# Fitting a helical minibinder to ADP-ribose pyrophosphatase

A surface built largely from loops poses a mixed chemical problem. Its proline rings offer small nonpolar patches, while the backbone groups and charged side chains beside them need polar partners once water is displaced. Here a 91-residue minibinder sets two helices against such a surface on ADP-ribose pyrophosphatase from Bacilli.

Target sequence: MANYIREIRSKVGHMPIFLNAVAGAVVNEQGQLLLQKRTDAGNWSLPGGMMEYGETFVETLQREMKEDAGLLVEPVKALHTFDQGFTTYPNGDQAQIICRFYLVKPVGGSLAEADPKETLALQYFDFDQLPPLFNQQSRDMISFVQAYLQAH

Starting binder: MTKEEQLKKLKKEFVENAEKRVKNYKEQLEGVFKDPEFSEEQKKEIKETAIKQLFYQLDWFREWVEKYKDVEGFEEIKELLDYWYKRVKSI

In silico complex, binder last:
């Protein structure tokens, strides 16, 4: 079902709904984290997006990483599942977002292949020089990936 | 890139993002305030939540630029932040 969110909102209005999402961390050989500057908000964030009806989390991950970052990826580790993503949008819509956060490994593609409809910019950043991120959950994602890298 | 050049770039990007974000939030809030299906209490809560979301971005930027506190041009950051906090409070 294309654009599940638009369709469900047309039927239920602003009432709270559950949405499922993924995000993917790519860390290069220099230890730098890939961030995306999104077309819709202009903020820096980890690549990712919403699950479409009929997908598994891994299918969503692979589709979103291809769209957002131009990369073909395999999951390395599910680092965390955020289940307290309560959001009230400025238009009054309410959602509880379940986000599964993965460390991923590129196995093909390139940043040049990212869909410009989704992405204004892609850049690897040192962990101590990250730009402002979209929200607190994004900061928590940074902490999870750093903890994993330090232990492994 | 020097820390001065980094700070200049950060200031430019901050302003561009803040303008877009505030404009987008303000437009969505205007829709809420015109919609009779929202109670006055709901309108207040939605606006307060939107302001908190915008303040989070300002708070993050303030914290992040602290590593440039000894760089020429840093004092302009305080003025920039004061301006944007005021802009956000007034949406």

Every structure and effect on binding here comes from a predictive model, not from measurement. Each trial alters the current lead, initially the starting binder. Residues belong to the binder unless identified as the target's.

## The first helix and target Lys37

The first trial changes Asn17 to Asp. The asparagine sits on the first helix, just grazing target Lys37, Gly42 and Asn43. By the model, the variant is more likely to bind, and it becomes the current lead. Asp17 forms a salt bridge with target Lys37. Adding a complementary charge with little change in size probably outweighs the hydrogen bond that Lys67 loses to the backbone of target Asp128.

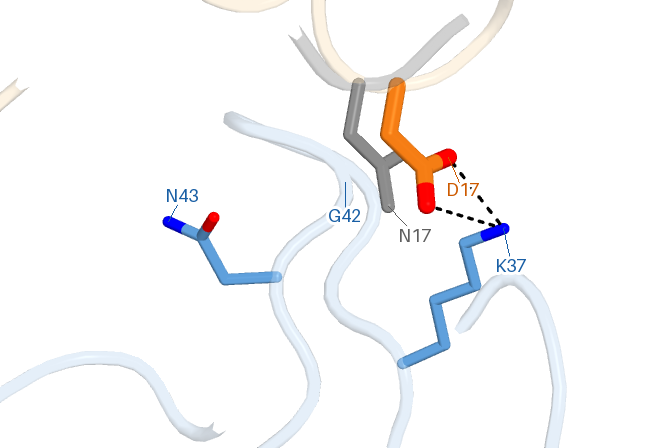
Asn17 to Asp, with the old side chain gray, the new one orange, and target Lys37, Gly42 and Asn43 blue. The close-ups each come from a single predicted structure, whose polar contacts are dashed; only those that persist from model to model count as bonds in the text.

## The second helix and the loop around target Pro132

The second trial changes Thr49 to Ala and Gln57 to Arg. Thr49 brushes target Thr88, while Gln57 hydrogen-bonds to the backbone of target Phe134. The model finds this variant far less likely to bind, so both changes are dropped. It cannot be placed reliably on the target, which leaves no new contacts to interpret.

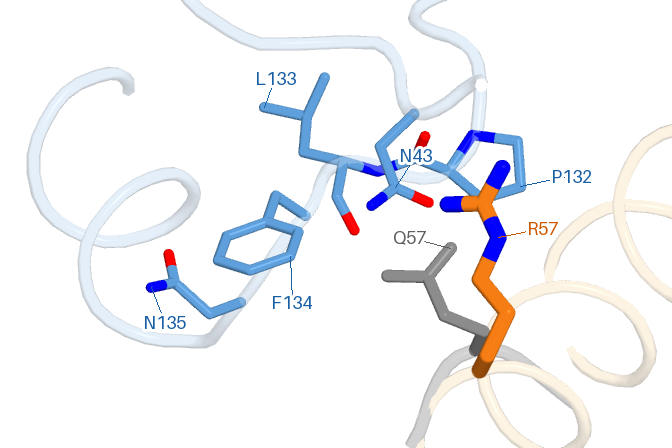
Gln57 to Arg, overlaid on the earlier pose near target Asn43 and Phe134.

Next come Asp17 to Glu and Trp60 to Phe. Asp17 holds the salt bridge, and Trp60 rests against target Pro132, Leu133 and Arg139. Predicted binding becomes much less likely, and the current lead stays. No dependable complex emerges. Both changes preserve chemical character while altering reach or shape, but their effects cannot be separated.

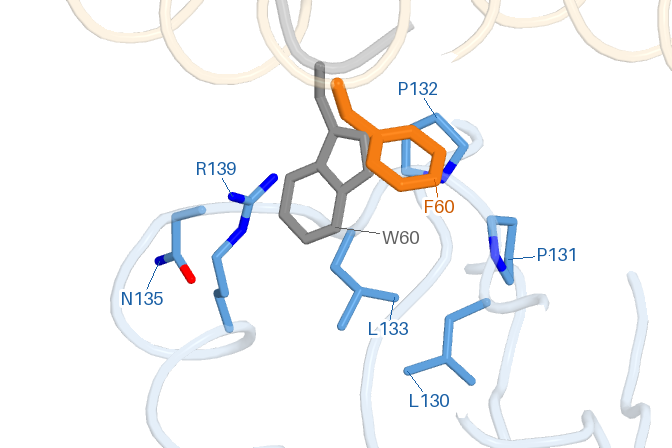
Trp60 to Phe, overlaid on the earlier pose beside target Pro132, Leu133 and Arg139.

Another trial pairs Gln57 to Lys with Trp60 to Ser, replacing the amide bonded to target Phe134 and the ring lying on target Pro132. This pair is far less likely to bind, by the model, and is discarded. With its placement uncertain, neither change can be singled out.

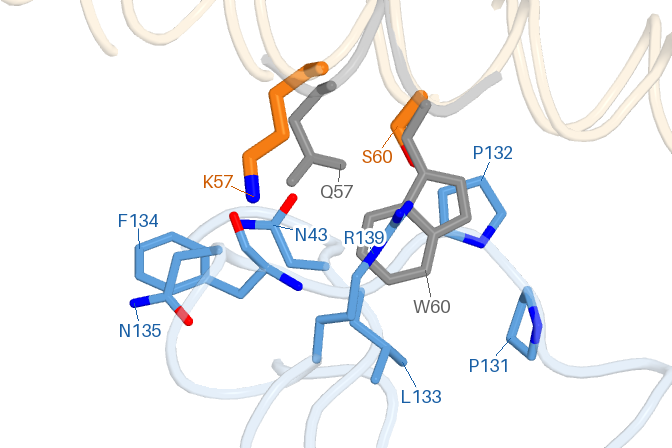
Trp60 to Ser and Gln57 to Lys, overlaid on the earlier pose near target Pro132 and Phe134.

The following trial combines Trp60 to Ser, Trp64 to Val and Lys67 to Arg. Both tryptophans touch target Pro132, and Trp64 also lies against target Leu130 and Pro131, hydrogen-bonding to the leucine's backbone. Lys67 only skims target Asp128 and Gln129. The model rates binding as far more likely, and all three changes enter the current lead.

Ser60 still touches target Pro132 and adds a hydrogen bond to the backbone of target Leu133. Val64 covers both prolines, while Arg67 lies against target Gln129 and takes over the bond to target Leu130. Elsewhere, Gln57 settles against target Asn43, and Arg21 trades a hydrogen bond to that residue for contact with target Phe134. Smaller side chains may let the helix seat better, though the credit belongs to the trio. Evidently Ser60 can be accommodated, so a rejected combination need not condemn each of its members.

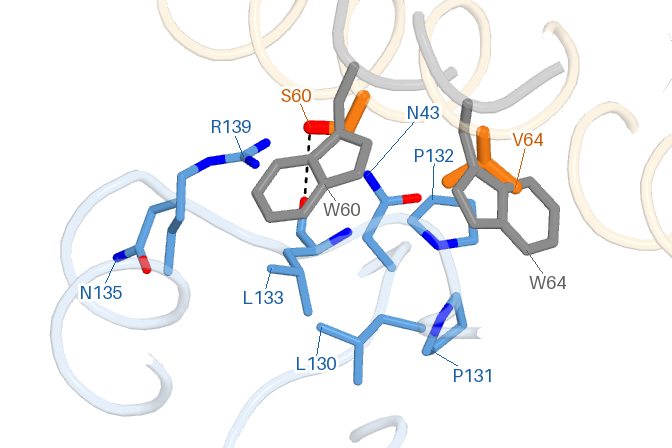
Trp60 to Ser and Trp64 to Val, along target Leu130, Pro131, Pro132 and Leu133.

Gln57 to Arg is now tried alone, replacing the glutamine that leans on target Asn43. The variant is much less likely to bind in the model and is set aside. It has no reliable bound structure, but this time the responsible change is clear. A long, positive side chain may fit poorly here, which could also explain the earlier results with arginine and lysine.

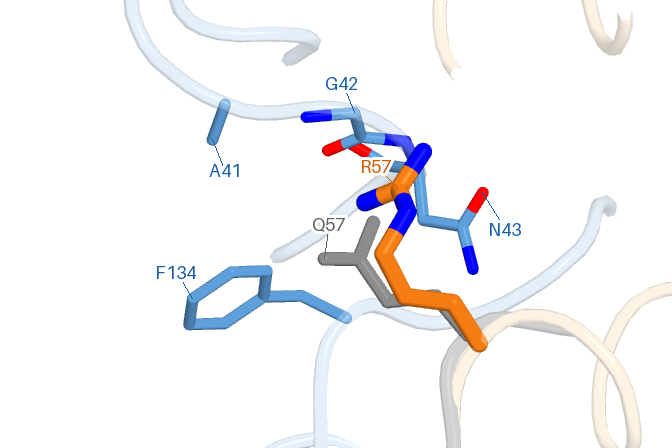
Gln57 to Arg, overlaid on the earlier pose near target Ala41, Gly42, Asn43 and Phe134.

Ser60 to Asp alters the residue that touches target Pro132 and bonds to target Leu133. By the model, binding is about as likely as before, so serine stays. Asp60 keeps the backbone bond and forms a salt bridge with target Arg139, but Glu63 loses its own bridge to that arginine. One bridge replacing another may explain the tie, despite added contacts from Phe61 and Arg67.

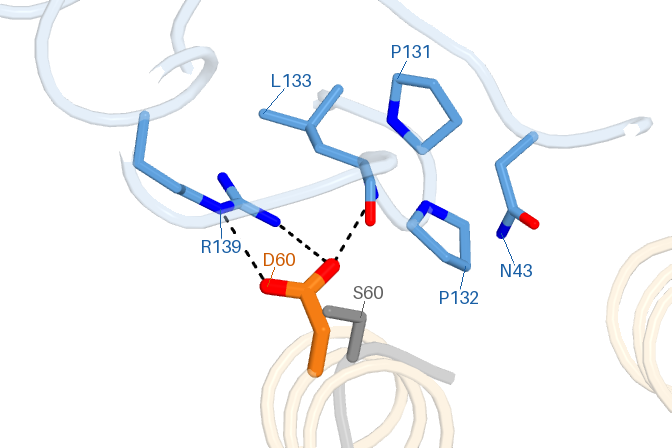
Ser60 to Asp, with target Pro132, Leu133 and Arg139.

## Across the face of both helices

The next trial makes three changes: Gln28 to Phe, Leu29 to Glu and Tyr56 to Trp. Gln28 lies against target Pro90 and Asn91, bonding to the latter's backbone, and Leu29 just reaches the same proline. Tyr56 spans target Phe134, Asn135 and Gln136, with hydrogen bonds to that stretch of backbone. The model judges the variant far less likely to bind, and none of the changes is kept. No trustworthy placement is found. Lost hydrogen bonds, extra bulk and a charge beside the proline are all possible causes.

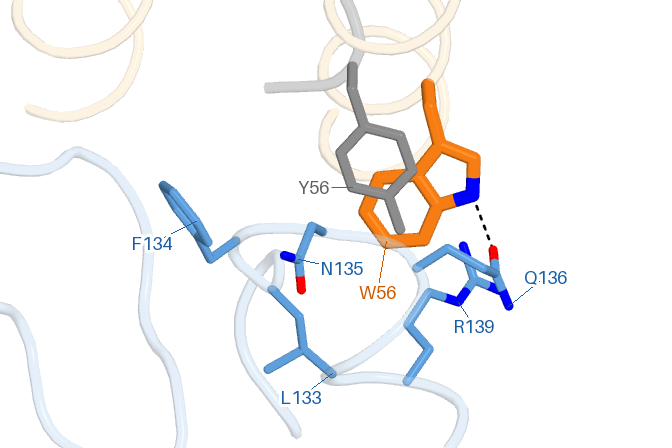
Tyr56 to Trp, beside target Phe134, Asn135, Gln136 and Arg139.

Arg21 to Glu, Ser60 to Gly and Phe61 to Leu are then tested together. Arg21 contacts target Phe134, Ser60 bonds to target Leu133, and Phe61 grazes target Pro132. The computed likelihood of binding falls sharply, leaving the current lead in place. The bound arrangement is too uncertain to show why, though glycine tends to weaken helices and the charge reversal could also matter.

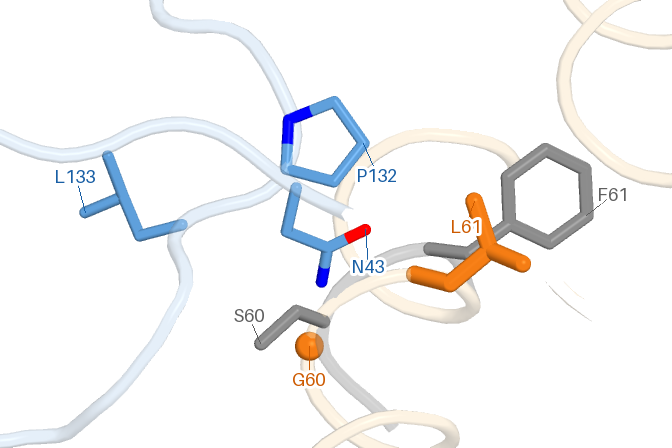
Ser60 to Gly and Phe61 to Leu, overlaid on the earlier pose near target Asn43, Pro132 and Leu133.

Asp17 to Thr comes next, with Thr49 to Asn. Asp17 pairs with target Lys37 and touches target Gly42, whereas Thr49 hardly meets target Thr88. Binding is far less likely, according to the model, and the pair is dropped. Neither new residue keeps a consistent contact, and Gln57 parts from target Asn43. Losing the salt bridge is a plausible cause, given the first trial, but Asn49 may contribute.

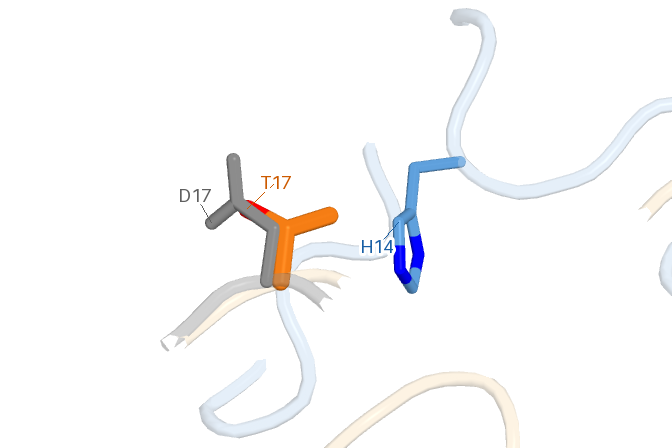
Asp17 to Thr, with the old binder overlaid on the new pose and target His14 drawn.

A further trial changes Glu13 to Tyr, Asp35 to Glu and Tyr56 to Gln. Glu13 and Asp35 lightly touch target Lys37 and His14, respectively, while Tyr56 lies along target Phe134 through Gln136. The model makes this variant much less likely to bind, and it is not kept. It yields no credible complex. Both variants that replace Tyr56 fare badly, suggesting that tyrosine suits this spot, although neither isolates it.

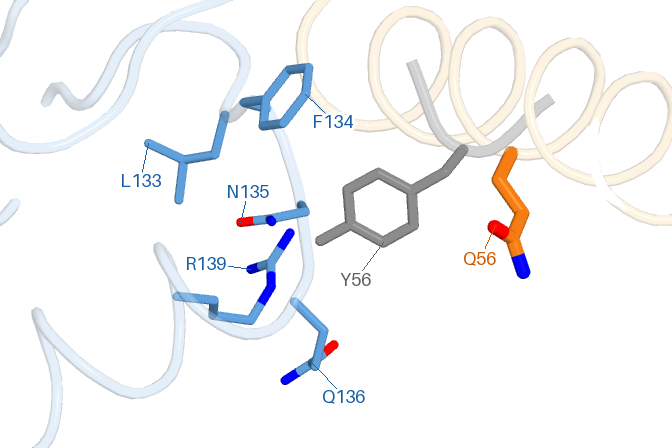
Tyr56 to Gln, overlaid on the earlier pose beside target Phe134, Asn135 and Gln136.

Ser60 to Pro revisits the serine beside target Pro132 and Leu133. By the model, the result is far less likely to bind, so serine again remains. Its contacts cannot be read with confidence. Proline lacks the backbone NH that helical hydrogen bonding needs, so it probably distorts the second helix where serine and aspartate both fit.

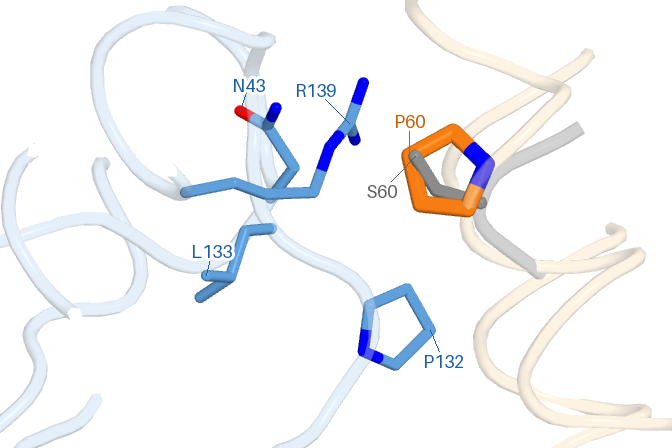
Ser60 to Pro, with target Asn43, Pro132, Leu133 and Arg139.

## Around target Ala41 and Asn43

The next pair is Arg21 to Val and Phe61 to Gln. Arg21 rests on target Phe134, and Phe61 has only marginal contact with target Pro132. The model considers this variant more likely to bind, and it becomes the current lead.

Val21 sits against target Ala41, while Gln61 hydrogen-bonds to target Asn43 and lies against target Pro132. Leu10, Leu29 and Ser60 gain packing against target Pro132, Pro90 and Leu133, respectively. A compact nonpolar group meeting alanine and an amide meeting asparagine are both sensible matches, and either could underlie the gain.

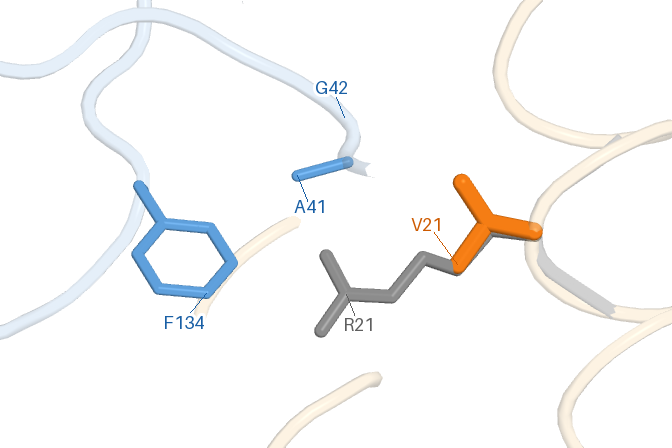
Arg21 to Val, near target Ala41, Gly42 and Phe134.

Lys11 to Gln, Gln57 to Arg and Asp70 to Asn follow. Of the old residues, only Gln57 consistently meets the target, touching its Asn43 and Phe134 and making a backbone hydrogen bond with the former. This variant is less likely to bind, by the model, and is passed over. Arg57 retains only the contact with target Phe134. Gln61 loses its bond to target Asn43, Glu13 loses a salt bridge to target Lys37, and Ser60 exchanges packing against target Leu133 for a hydrogen bond to target Arg139. Arginine again seems a poor fit, perhaps because it unsettles the neighboring polar contacts.

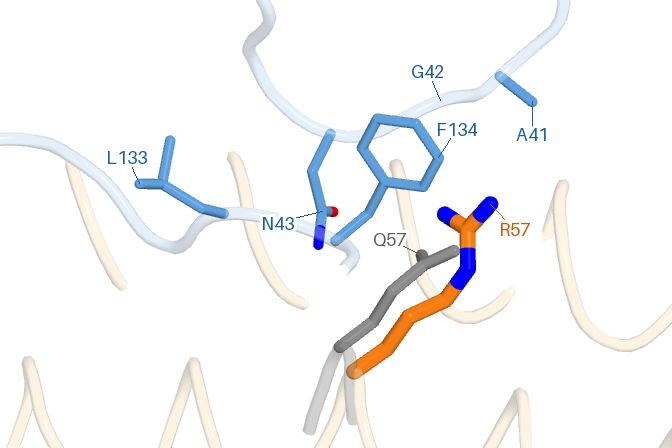
Gln57 to Arg, among target Ala41, Asn43, Leu133 and Phe134.

## The connecting loop and target His14

Asp35 to Ser changes a loop residue that only brushes target His14. The modelled likelihood of binding is essentially unchanged, and Asp35 stays. Ser35 has no lasting contact, while Glu37 gains a hydrogen bond to the histidine. This position probably contributes little.

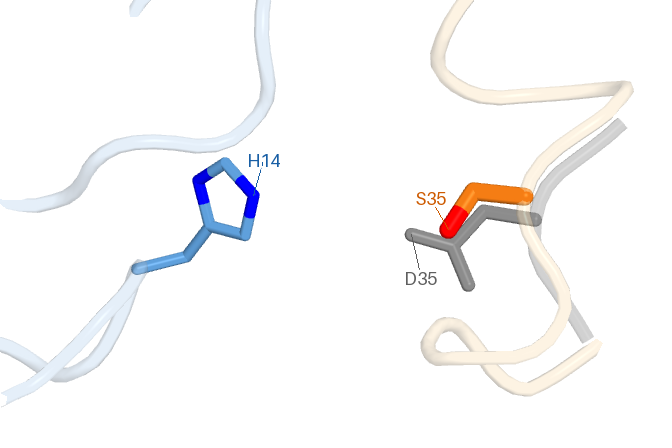
Asp35 to Ser, with target His14.

## What the target surface wants

The best design overall carries Asn17 to Asp, Arg21 to Val, Trp60 to Ser, Phe61 to Gln, Trp64 to Val and Lys67 to Arg. By the model, it is far more likely to bind than the starting binder, and its interface is predicted with confidence.

Final binder: MTKEEQLKKLKKEFVEDAEKVVKNYKEQLEGVFKDPEFSEEQKKEIKETAIKQLFYQLDSQREVVERYKDVEGFEEIKELLDYWYKRVKSI

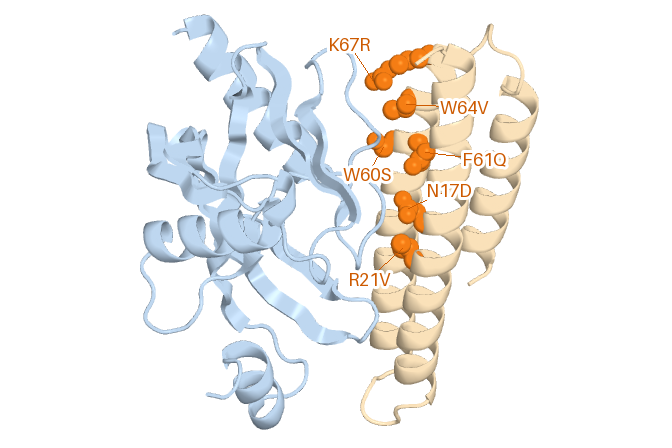
The final complex, with the target pale blue, the binder pale orange, and side chains that differ from the start as orange spheres.

On the first helix, the predictions favor a short acid at position 17 facing target Lys37, accompanied by Glu13 and a small nonpolar residue at 21. Tyr25, Gln28, Leu29 and Val32, together with Phe38 and Ile46, cover the target's Pro90 to Gly92 segment, though most of these go untested.

On the second helix, they favor keeping Tyr56 and the neutral Gln57, with serine or aspartate at 60 bonding to the target backbone and an acid available for target Arg139. An amide at 61, a compact hydrophobe at 64 and arginine at 67 complete the face, each supported only in combination.

The predictions argue most directly against arginine at 57 and proline at 60, and more tentatively against lysine at 57 or replacing Asp17 or Tyr56. Overall, they favor intact helices that cover the target's prolines and offer polar partners to its exposed backbone.